# Designing a minibinder for 7,8-dihydroneopterin aldolase

The target is bacterial 7,8-dihydroneopterin aldolase.

Target sequence: MTVFVRGLEVAAGIGVYDHEQGRLQRLVIDVTLEMTPAPIERLGDTINYETVAEAARAIVAEGHIGLVETFAERLALAMLKDARVRRCAVRIEKPGALGGEAVPGCELVLAR

Starting binder: SNLTAIWRRFLRFPDRPTEVVTLNEEQYQEGLAAFEEARRRGIEGVMAQIVVLAAKEGRLDASVVKVPNPDQ

Structure prediction before any mutation:
């Protein structure tokens, strides 16, 4: 079973430069989860868009993060806390960071 | 505890191919160390990191890469 979340936007304290401190920047996040097939044992055991969005918001709430890679790692590890998740791909873009047309970003794939 | 990690860094352009570097965990950890050194020198983060990591994979010669120094 595969879960896709595309274009999740958060406003996060992110970046290592002085001009990035004390303000929020838009991140665009795509998450792909590959899960073992298993019966749903209770209401609310399903991973969906809101599950991923809440995990991302929880990371924002923890405070300023220097690197987008750290955000991606924390989010992927949060998804993998569910033993049914075998593989998590987190792709994060930081639009506007370079001031031009290019959009920098990273992707982390964590797999069991 | 036994997670496999694969990192990609990229620059996405509206009308050009995306530039991508794929790293294993060892290359990623070496890249983080190089990035921290570049950050101490005031060099732009993601771009400098992409260049340094490409050099470690043998795609660029790190000795020919001039990293901008924002100290003027």
């Amino acid at each position: 079973m595969t879960v896709f979340v595309r274009g999740l936007e958060v406003a996060a304290g992110i970046g290592v430069y002085d001009h990035e401190q004390g303000r929020l920047q838009r991140l665009v996040i795509d998450v792909t989860l590959e899960m073992t097939p298993a019966p749903i044992e209770r209401l609310g055991d399903t991973i969906n868009y809101e599950t991923v969005a809440e995990a991302a918001r929880a990371i924002v709430a923890e405070g300023h993060i220097g690197l987008v890679e750290t955000f991606a790692e924390r989010l992927a590890l949060a998804m993998l806390k569910d033993a049914r998740v075998r593989r998590c791909a987190v792709r994060i873009e930081k639009p506007g960071a370079l001031g031009g047309e290019a959009v920098p970003g990273c992707e982390l794939v964590l797999a069991r | 505890s036994n997670l496999t990690a694969i990192w990609r860094r990229f620059l996405r352009f509206p009308d050009r191919p995306t530039e991508v570097v794929t790293l294993n965990e060892e290359q990623y950890q070496e890249g983080l160390a190089a990035f921290e050194e570049a950050r101490r020198r005031g060099i732009e983060g993601v771009m400098a990191q992409i260049v340094v990591l490409a050099a470690k994979e043998g795609r660029l010669d790190a000795s020919v890469v001039k990293v901008p120094n924002p100290d003027q």

All structures here, and all verdicts on whether a mutation helps, harms or preserves binding, are computed rather than measured.

## The binder's strand and loops

Problem: Is the R9F+E44H variant predicted to improve on the starting design?

Solution: Yes, greatly, and it becomes the parent. On the binder's strand, Arg9 forms a salt bridge with the target's Glu69, whereas Phe9 packs against both Glu69 and Cys106. In a binder loop, His44 rests on the target's Tyr17, replacing a backbone hydrogen bond from Glu44. Nonpolar packing may be worth more here than the charge pair, though either mutation could be responsible.

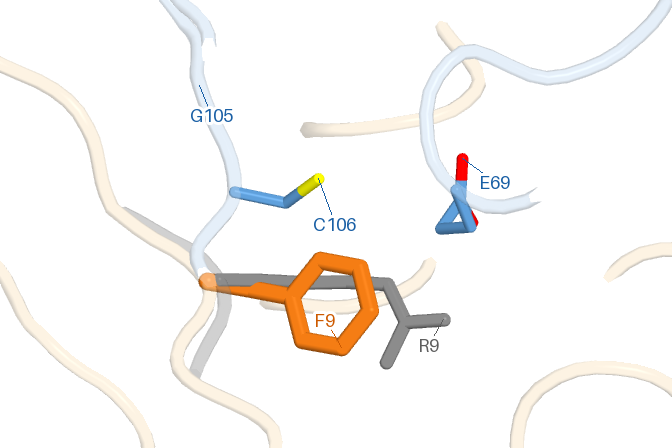
R9F beside the target's Glu69, Gly105 and Cys106, with the old side chain gray, the new one orange and target residues blue. Throughout, dashed lines are the polar contacts of just the one model drawn; a bond that most other predictions lack is treated as absent in the text.

Problem: How is L11I+P14Y expected to fare against the parent?

Solution: It fares worse. Strand residue Leu11 packs on the target's Pro104, which Ile11 only grazes. In the following loop, Tyr14 extends proline's contact with the target's Glu101 across Gly100 to Val103 and adds a backbone hydrogen bond. However, the binder shifts and its Gly45 loses a hydrogen bond to the target's Tyr17, so the new contacts may come at the expense of overall fit.

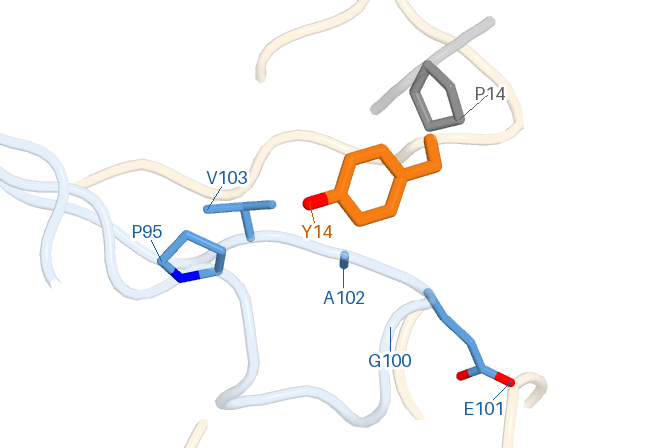
P14Y with the target's Pro95 and Gly100 to Val103.

Problem: Does W7K+F10R make this a weaker binder in the prediction?

Solution: Yes, much weaker. Both mutations replace aromatic strand residues with positive ones. Lys7 keeps tryptophan's contact with the target's Leu108 but loses Glu69. Phe10 covers the target's Arg91, Glu93, Gly105 and Cys106, while Arg10 keeps the backbone bond to Gly105 but packs only on the like-charged Arg91. Lost packing and repulsion probably both contribute.

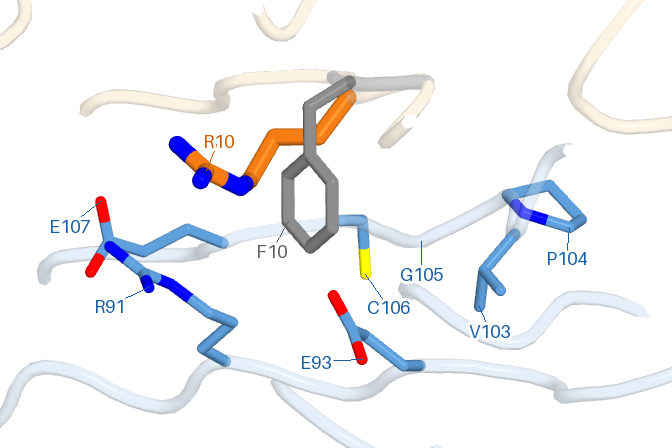
F10R with the target's Arg91, Glu93 and Val103 to Glu107.

## The helices and the ends of the chain

Problem: Does A5R+A48P compromise predicted binding?

Solution: No, it improves it, and both mutations are kept. On the strand, Ala5 hardly reaches the target, but the longer Arg5 forms a salt bridge with Glu73 and lies against Leu110. In the binder's second helix, Pro48 meets the target's Leu67 and Glu69, where alanine had no steady contact. Nearby, binder residues Gln49 and Ile50 gain packing, while His44 leaves the target's Tyr17. The benefit could come from either site.

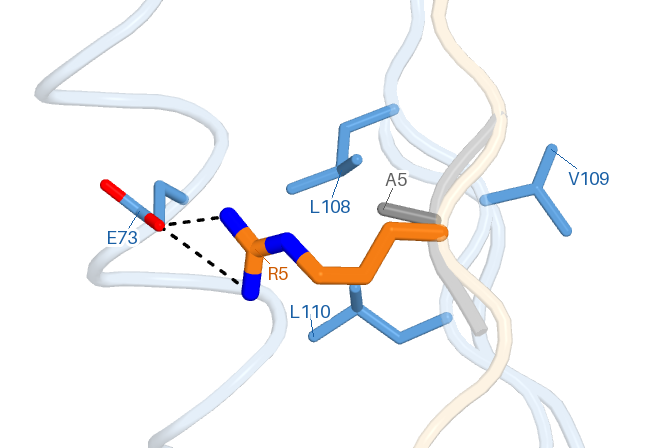
A5R with the target's Glu73, Leu108, Val109 and Leu110.

Problem: Would F35M+R39M tighten or loosen the modelled grip on the target?

Solution: Loosen it. Both positions lie in the binder's first helix, and the methionines keep the old partners, the target's Leu67 for position 35 and Val16 for position 39. The losses appear elsewhere: binder Pro48 leaves Leu67, and binder Ile50 and Val67 leave the target's Leu98. Flexible methionines may support this part of the binder less well.

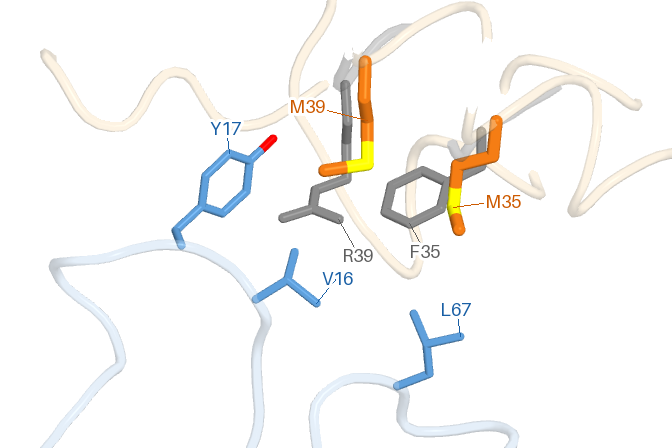
F35M and R39M near the target's Val16, Tyr17 and Leu67.

Problem: Does N2V+L11F strengthen predicted binding?

Solution: No, binding gets weaker. Near the binder's N-terminus, Val2 only skims the target's Ala111 and Arg112, as asparagine does. On the strand, Phe11 keeps leucine's contact with the target's Pro104 and adds Leu98, but binder Gln49, Ile50 and Pro68 lose their packing. The ring may crowd its neighbors, and both replacements of Leu11 so far belong to poorer variants.

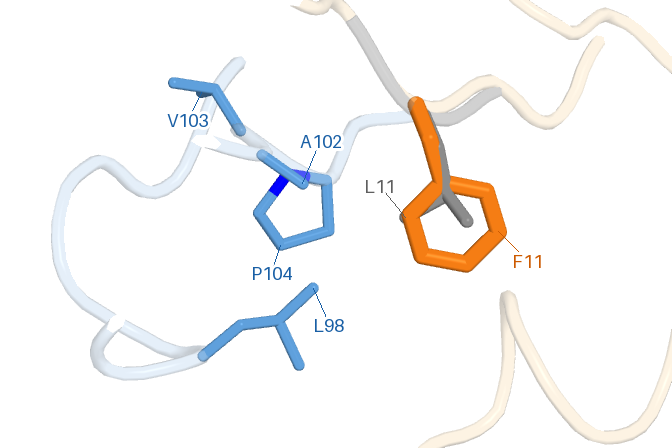
L11F with the target's Leu98, Ala102, Val103 and Pro104.

Problem: Is P68A+Q72E predicted to be an improvement on the parent?

Solution: No, it is roughly equal, and the parent stays. In the binder's tail, Ala68 gives up most of proline's contact with the target's Gly99, and binder Val67 leaves the target's Leu98. Position 72 makes no steady contact as glutamine or glutamate. The tail seems to contribute little.

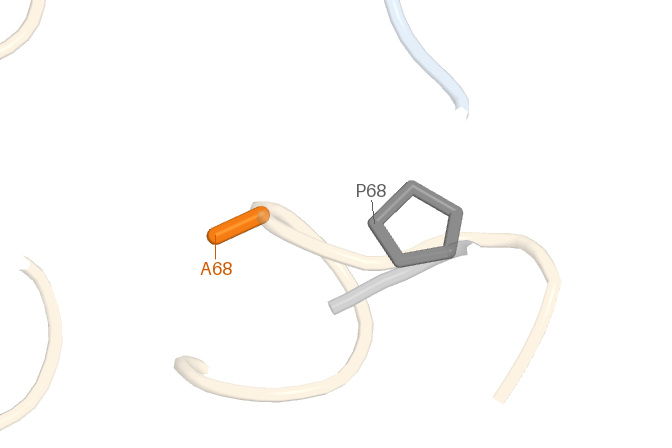
P68A, with the old binder laid onto the new pose and no target residue close enough to draw.

Problem: How does L3Y+Y28D compare with the parent in the prediction?

Solution: It fares far worse. Near the N-terminus, Leu3 touches the target's Arg112, and Tyr3 also reaches Leu77, Leu80, Leu110 and Ala111. In the first helix, Tyr28 packs on the target's Glu69, but Asp28 makes no steady contact. The binder shifts and loses its hold on the target's Val16, Tyr17 and Leu67. A short acid is plausibly a poor substitute for a ring beside a glutamate.

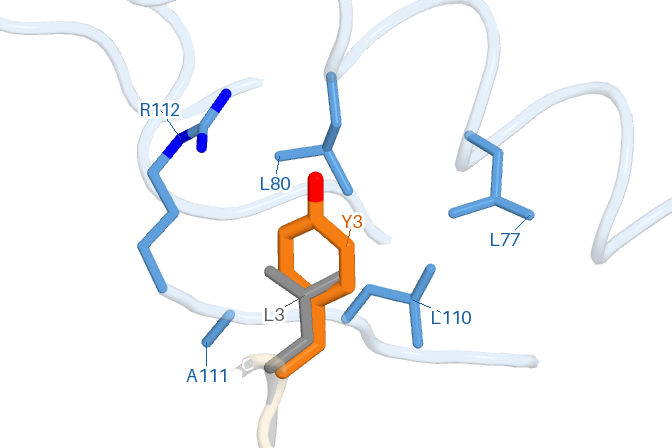
L3Y with the target's Leu77, Leu80 and Leu110 to Arg112.

## Around the target's Pro104 and along its strand

Problem: Is R39I+V46T expected to make the binder weaker?

Solution: No, stronger, and this variant becomes the parent. In the first helix, Ile39 retains little of arginine's packing on the target's Val16. In the loop, Val46 has a backbone hydrogen bond to the target's Tyr17, whereas Thr46 packs on Pro104. Binder Gly45 takes over the Tyr17 bond, Met47 meets the target's Glu69, and Pro48 moves from Leu67 to Pro104. Threonine is about valine's size but polar, and may let this stretch settle better, although its effect is not isolated.

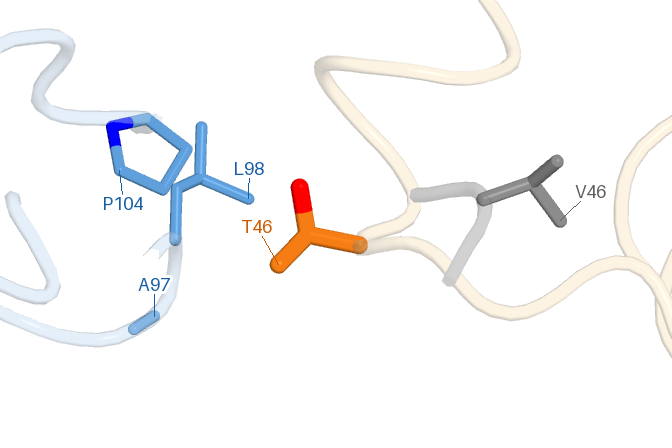
V46T near the target's Ala97, Leu98 and Pro104, with the old binder laid onto the new pose.

Problem: Does I6E+F13Y compromise binding in the model?

Solution: No, it matches the parent, which is retained. Strand position 6 hydrogen-bonds backbone to backbone with the target's Val109 as either isoleucine or glutamate, since that bond needs no particular side chain. In the loop, Tyr13 packs on the target's Ala102 just as phenylalanine does.

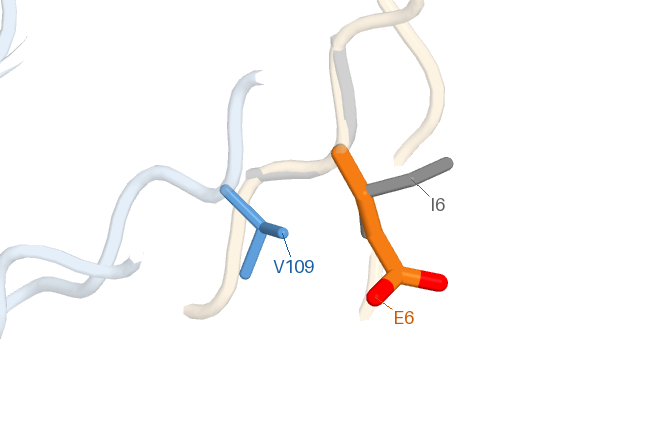
I6E beside the target's Val109.

Problem: Would P14Q+M47I be expected to tighten or loosen the grip?

Solution: Neither, likely, so the parent stays. Loop position 14 only brushes the target's Glu101 before and after. In the second helix, Ile47 keeps methionine's contact with the target's Glu69 and adds Leu67. Binder Arg16 gains a salt bridge to the target's Glu101, but binder Thr46 leaves Pro104 and binder Arg8 nears the target's like-charged Arg87. Gains and losses may cancel.

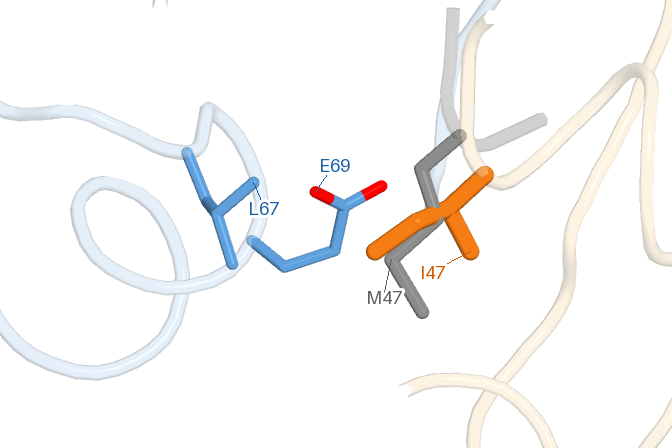
M47I with the target's Leu67 and Glu69.

Problem: Does L3F+R8Y strengthen the computed binding?

Solution: No, it stays about the same, and neither mutation is kept. Phe3 extends leucine's packing on the target's Leu80 and Arg112 to Leu77, Leu110 and Ala111. On the strand, Tyr8 keeps the backbone bond to the target's Glu107 but trades the salt bridge for packing on Glu107 and Val109. Since a ring at position 3 is tolerated here, Y28D becomes the likelier cause of the earlier setback with L3Y+Y28D.

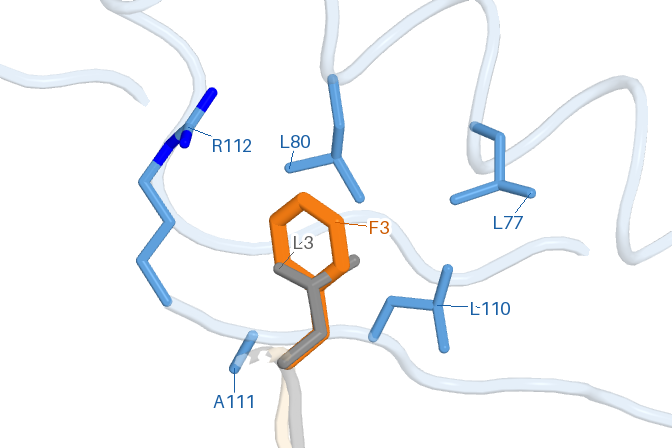
L3F with the target's Leu77, Leu80 and Leu110 to Arg112.

Problem: Is Y28W+Q49K a predicted improvement on the parent?

Solution: No, a step backward. In the first helix, Trp28 packs on the target's Glu69, which Tyr28 only skims in this parent. In the second, Lys49 rests on the target's Leu98 as glutamine does. The contacts do not explain the decline.

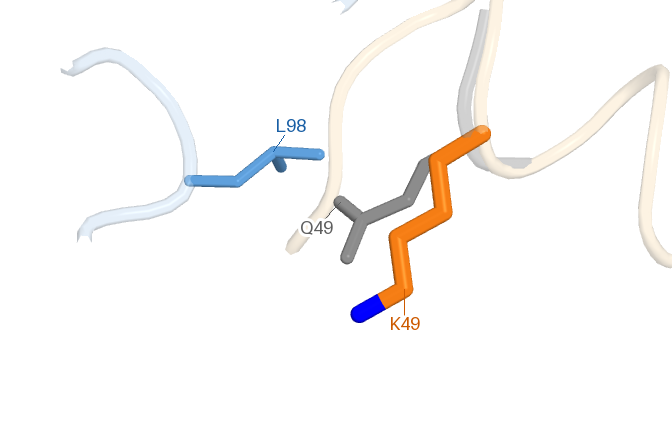
Q49K beside the target's Leu98.

## Side chains on the strand and the neighboring loops

Problem: How is T4L+F10M predicted to fare against the parent?

Solution: About equally, and it is set aside. At the start of the strand, Leu4 keeps threonine's backbone bond to the target's Ala111 and adds packing there, while binder Leu3 leaves the target's Leu80. Met10 loses the target's Glu93 but keeps Arg91, Gly105 and Cys106. Unlike arginine, methionine is uncharged, which may be why it can stand in for phenylalanine.

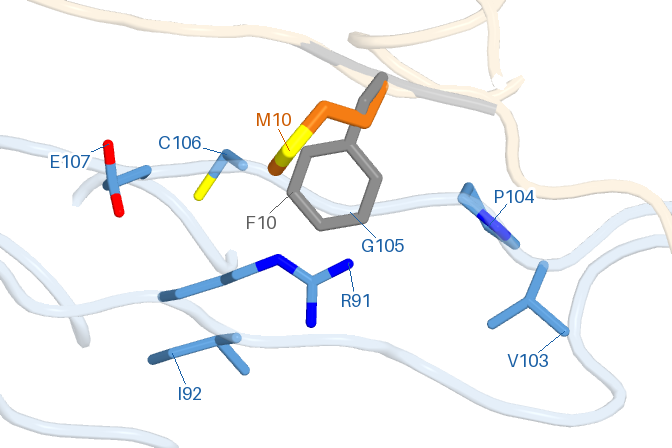
F10M with the target's Arg91, Ile92 and Val103 to Glu107.

Problem: Does P14H+T46V make this a weaker binder in the model?

Solution: Yes, weaker. In its loop, His14 has as little contact with the target's Glu101 as proline. Restoring Val46 swaps packing on the target's Pro104 for the old backbone bond to Tyr17. Binder Gly45, Met47 and Pro48 lose the contacts that arrived with R39I+V46T. This reversal supports a role for Thr46, though His14 may share the blame.

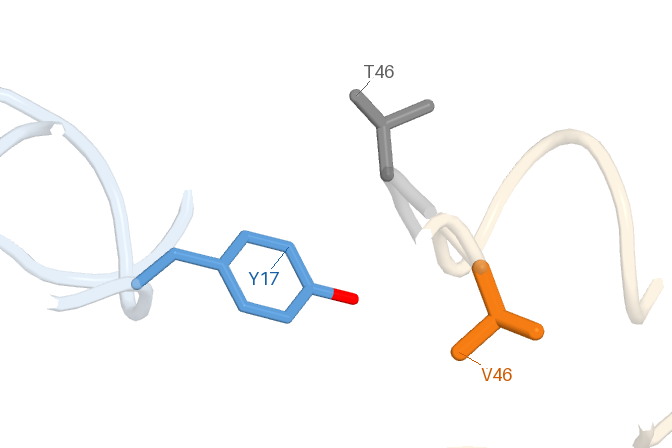
T46V near the target's Tyr17, with the old binder laid onto the new pose.

Problem: Does R5A+P48A compromise predicted binding?

Solution: No, it matches the parent, which keeps Arg5 and Pro48. On the strand, Ala5 loses the salt bridge to the target's Glu73 and most contact with Leu110. In the second helix, Ala48 still packs on the target's Pro104 but not Gly105. Undoing a once helpful pair thus costs nothing evident, perhaps because R39I+V46T has since reseated the region around position 48.

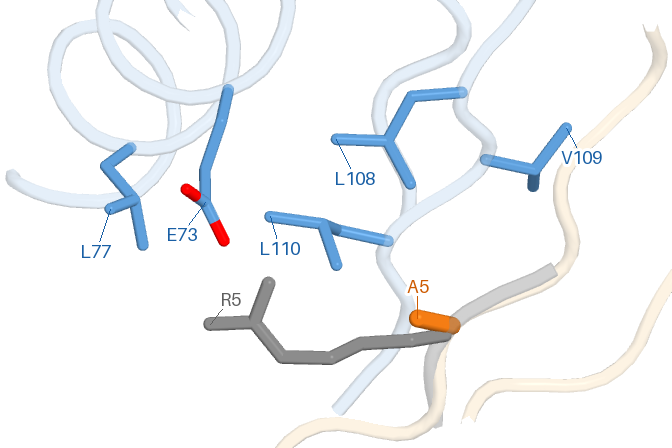
R5A with the target's Glu73, Leu77 and Leu108 to Leu110.

Problem: Would I6V+R12Y tighten or loosen the predicted grip?

Solution: Neither, likely, and the parent stands. On the strand, Val6 keeps the backbone bond to the target's Val109, and Tyr12 keeps both the backbone bond and the packing with Val103. Removing Arg12 ends a salt bridge with the target's Glu93 but also removes a positive charge beside its Arg91, effects that may offset each other.

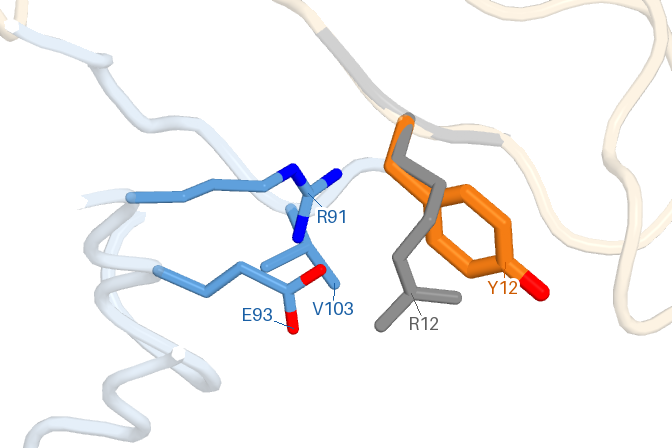
R12Y with the target's Arg91, Glu93 and Val103.

Problem: Is F13L+T46Y expected to strengthen binding?

Solution: No, binding gets much weaker. Both positions are in loops. Leu13 preserves phenylalanine's contact with the target's Ala102. Tyr46, however, loses threonine's packing on the target's Pro104 and only grazes Tyr17, and binder Pro48 leaves Pro104 too. The bulky ring probably fits poorly at position 46, though F13L is not tested alone.

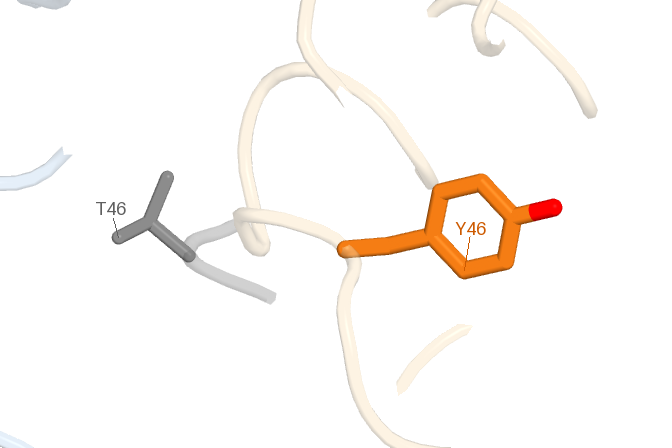
T46Y, with the old binder laid onto the new pose and no target residue close enough to draw.

Problem: Is F9L+F13Y predicted to be an improvement on the parent?

Solution: Yes, and both mutations are kept. On the strand, Leu9 retains phenylalanine's packing on the target's Cys106 but no longer touches Glu69. In the loop, Tyr13 still rests on the target's Ala102. F13Y made no evident difference alongside I6E, which points tentatively to Leu9. A smaller nonpolar side chain may sit more comfortably against Cys106.

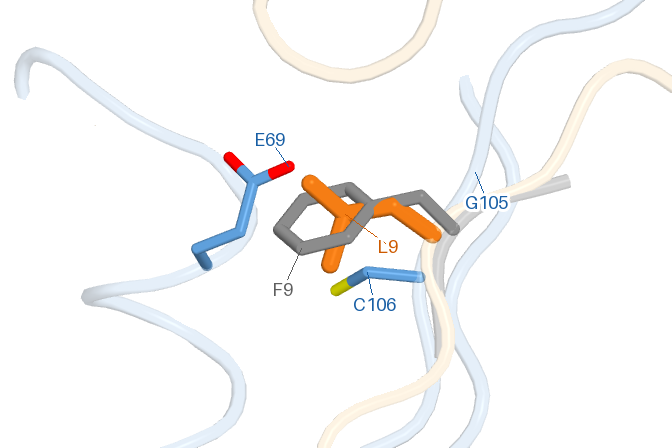
F9L with the target's Glu69, Gly105 and Cys106.

## What the target wants from a binder

The best design overall carries A5R+R9L+F13Y+R39I+E44H+V46T+A48P. It is predicted to bind far better than the starting design, and its modelled interface is confident.

Final binder: SNLTRIWRLFLRYPDRPTEVVTLNEEQYQEGLAAFEEAIRRGIHGTMPQIVVLAAKEGRLDASVVKVPNPDQ

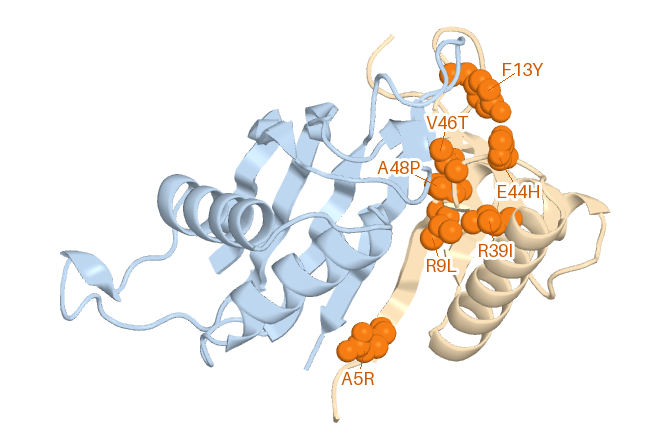
The final complex, with the target pale blue, the binder pale orange and side chains that differ from the start as orange spheres.

The predictions favor a binder strand whose positions 4, 6, 8, 10 and 12 pair through the backbone with the target's Ala111, Val109, Glu107, Gly105 and Val103. Side chains at 4, 6, 8 and 12 can vary, and the salt bridges from binder positions 5, 8 and 12 appear dispensable in the variants tried.

Packing along that strand seems more selective. The favored binder has Trp7 against the target's Glu69 and Leu108, a nonpolar residue at 9 against Cys106 (leucine in the best design), phenylalanine or methionine at 10 beside Arg91, and Leu11 on Pro104. Beyond the strand, the predictions favor a ring at 13 on the target's Ala102, Tyr28 near Glu69, Phe35 on Leu67, and Thr46 on Pro104, with Gly45 bonding to Tyr17.

They disfavor variants with positive charges replacing the rings at 7 and 10, an acid at 28, a bulky ring at 46, or isoleucine or phenylalanine at 11, although each of these was tested with a second mutation. Extra contacts at one position bring no predicted gain when the rest of the binder loses its seating.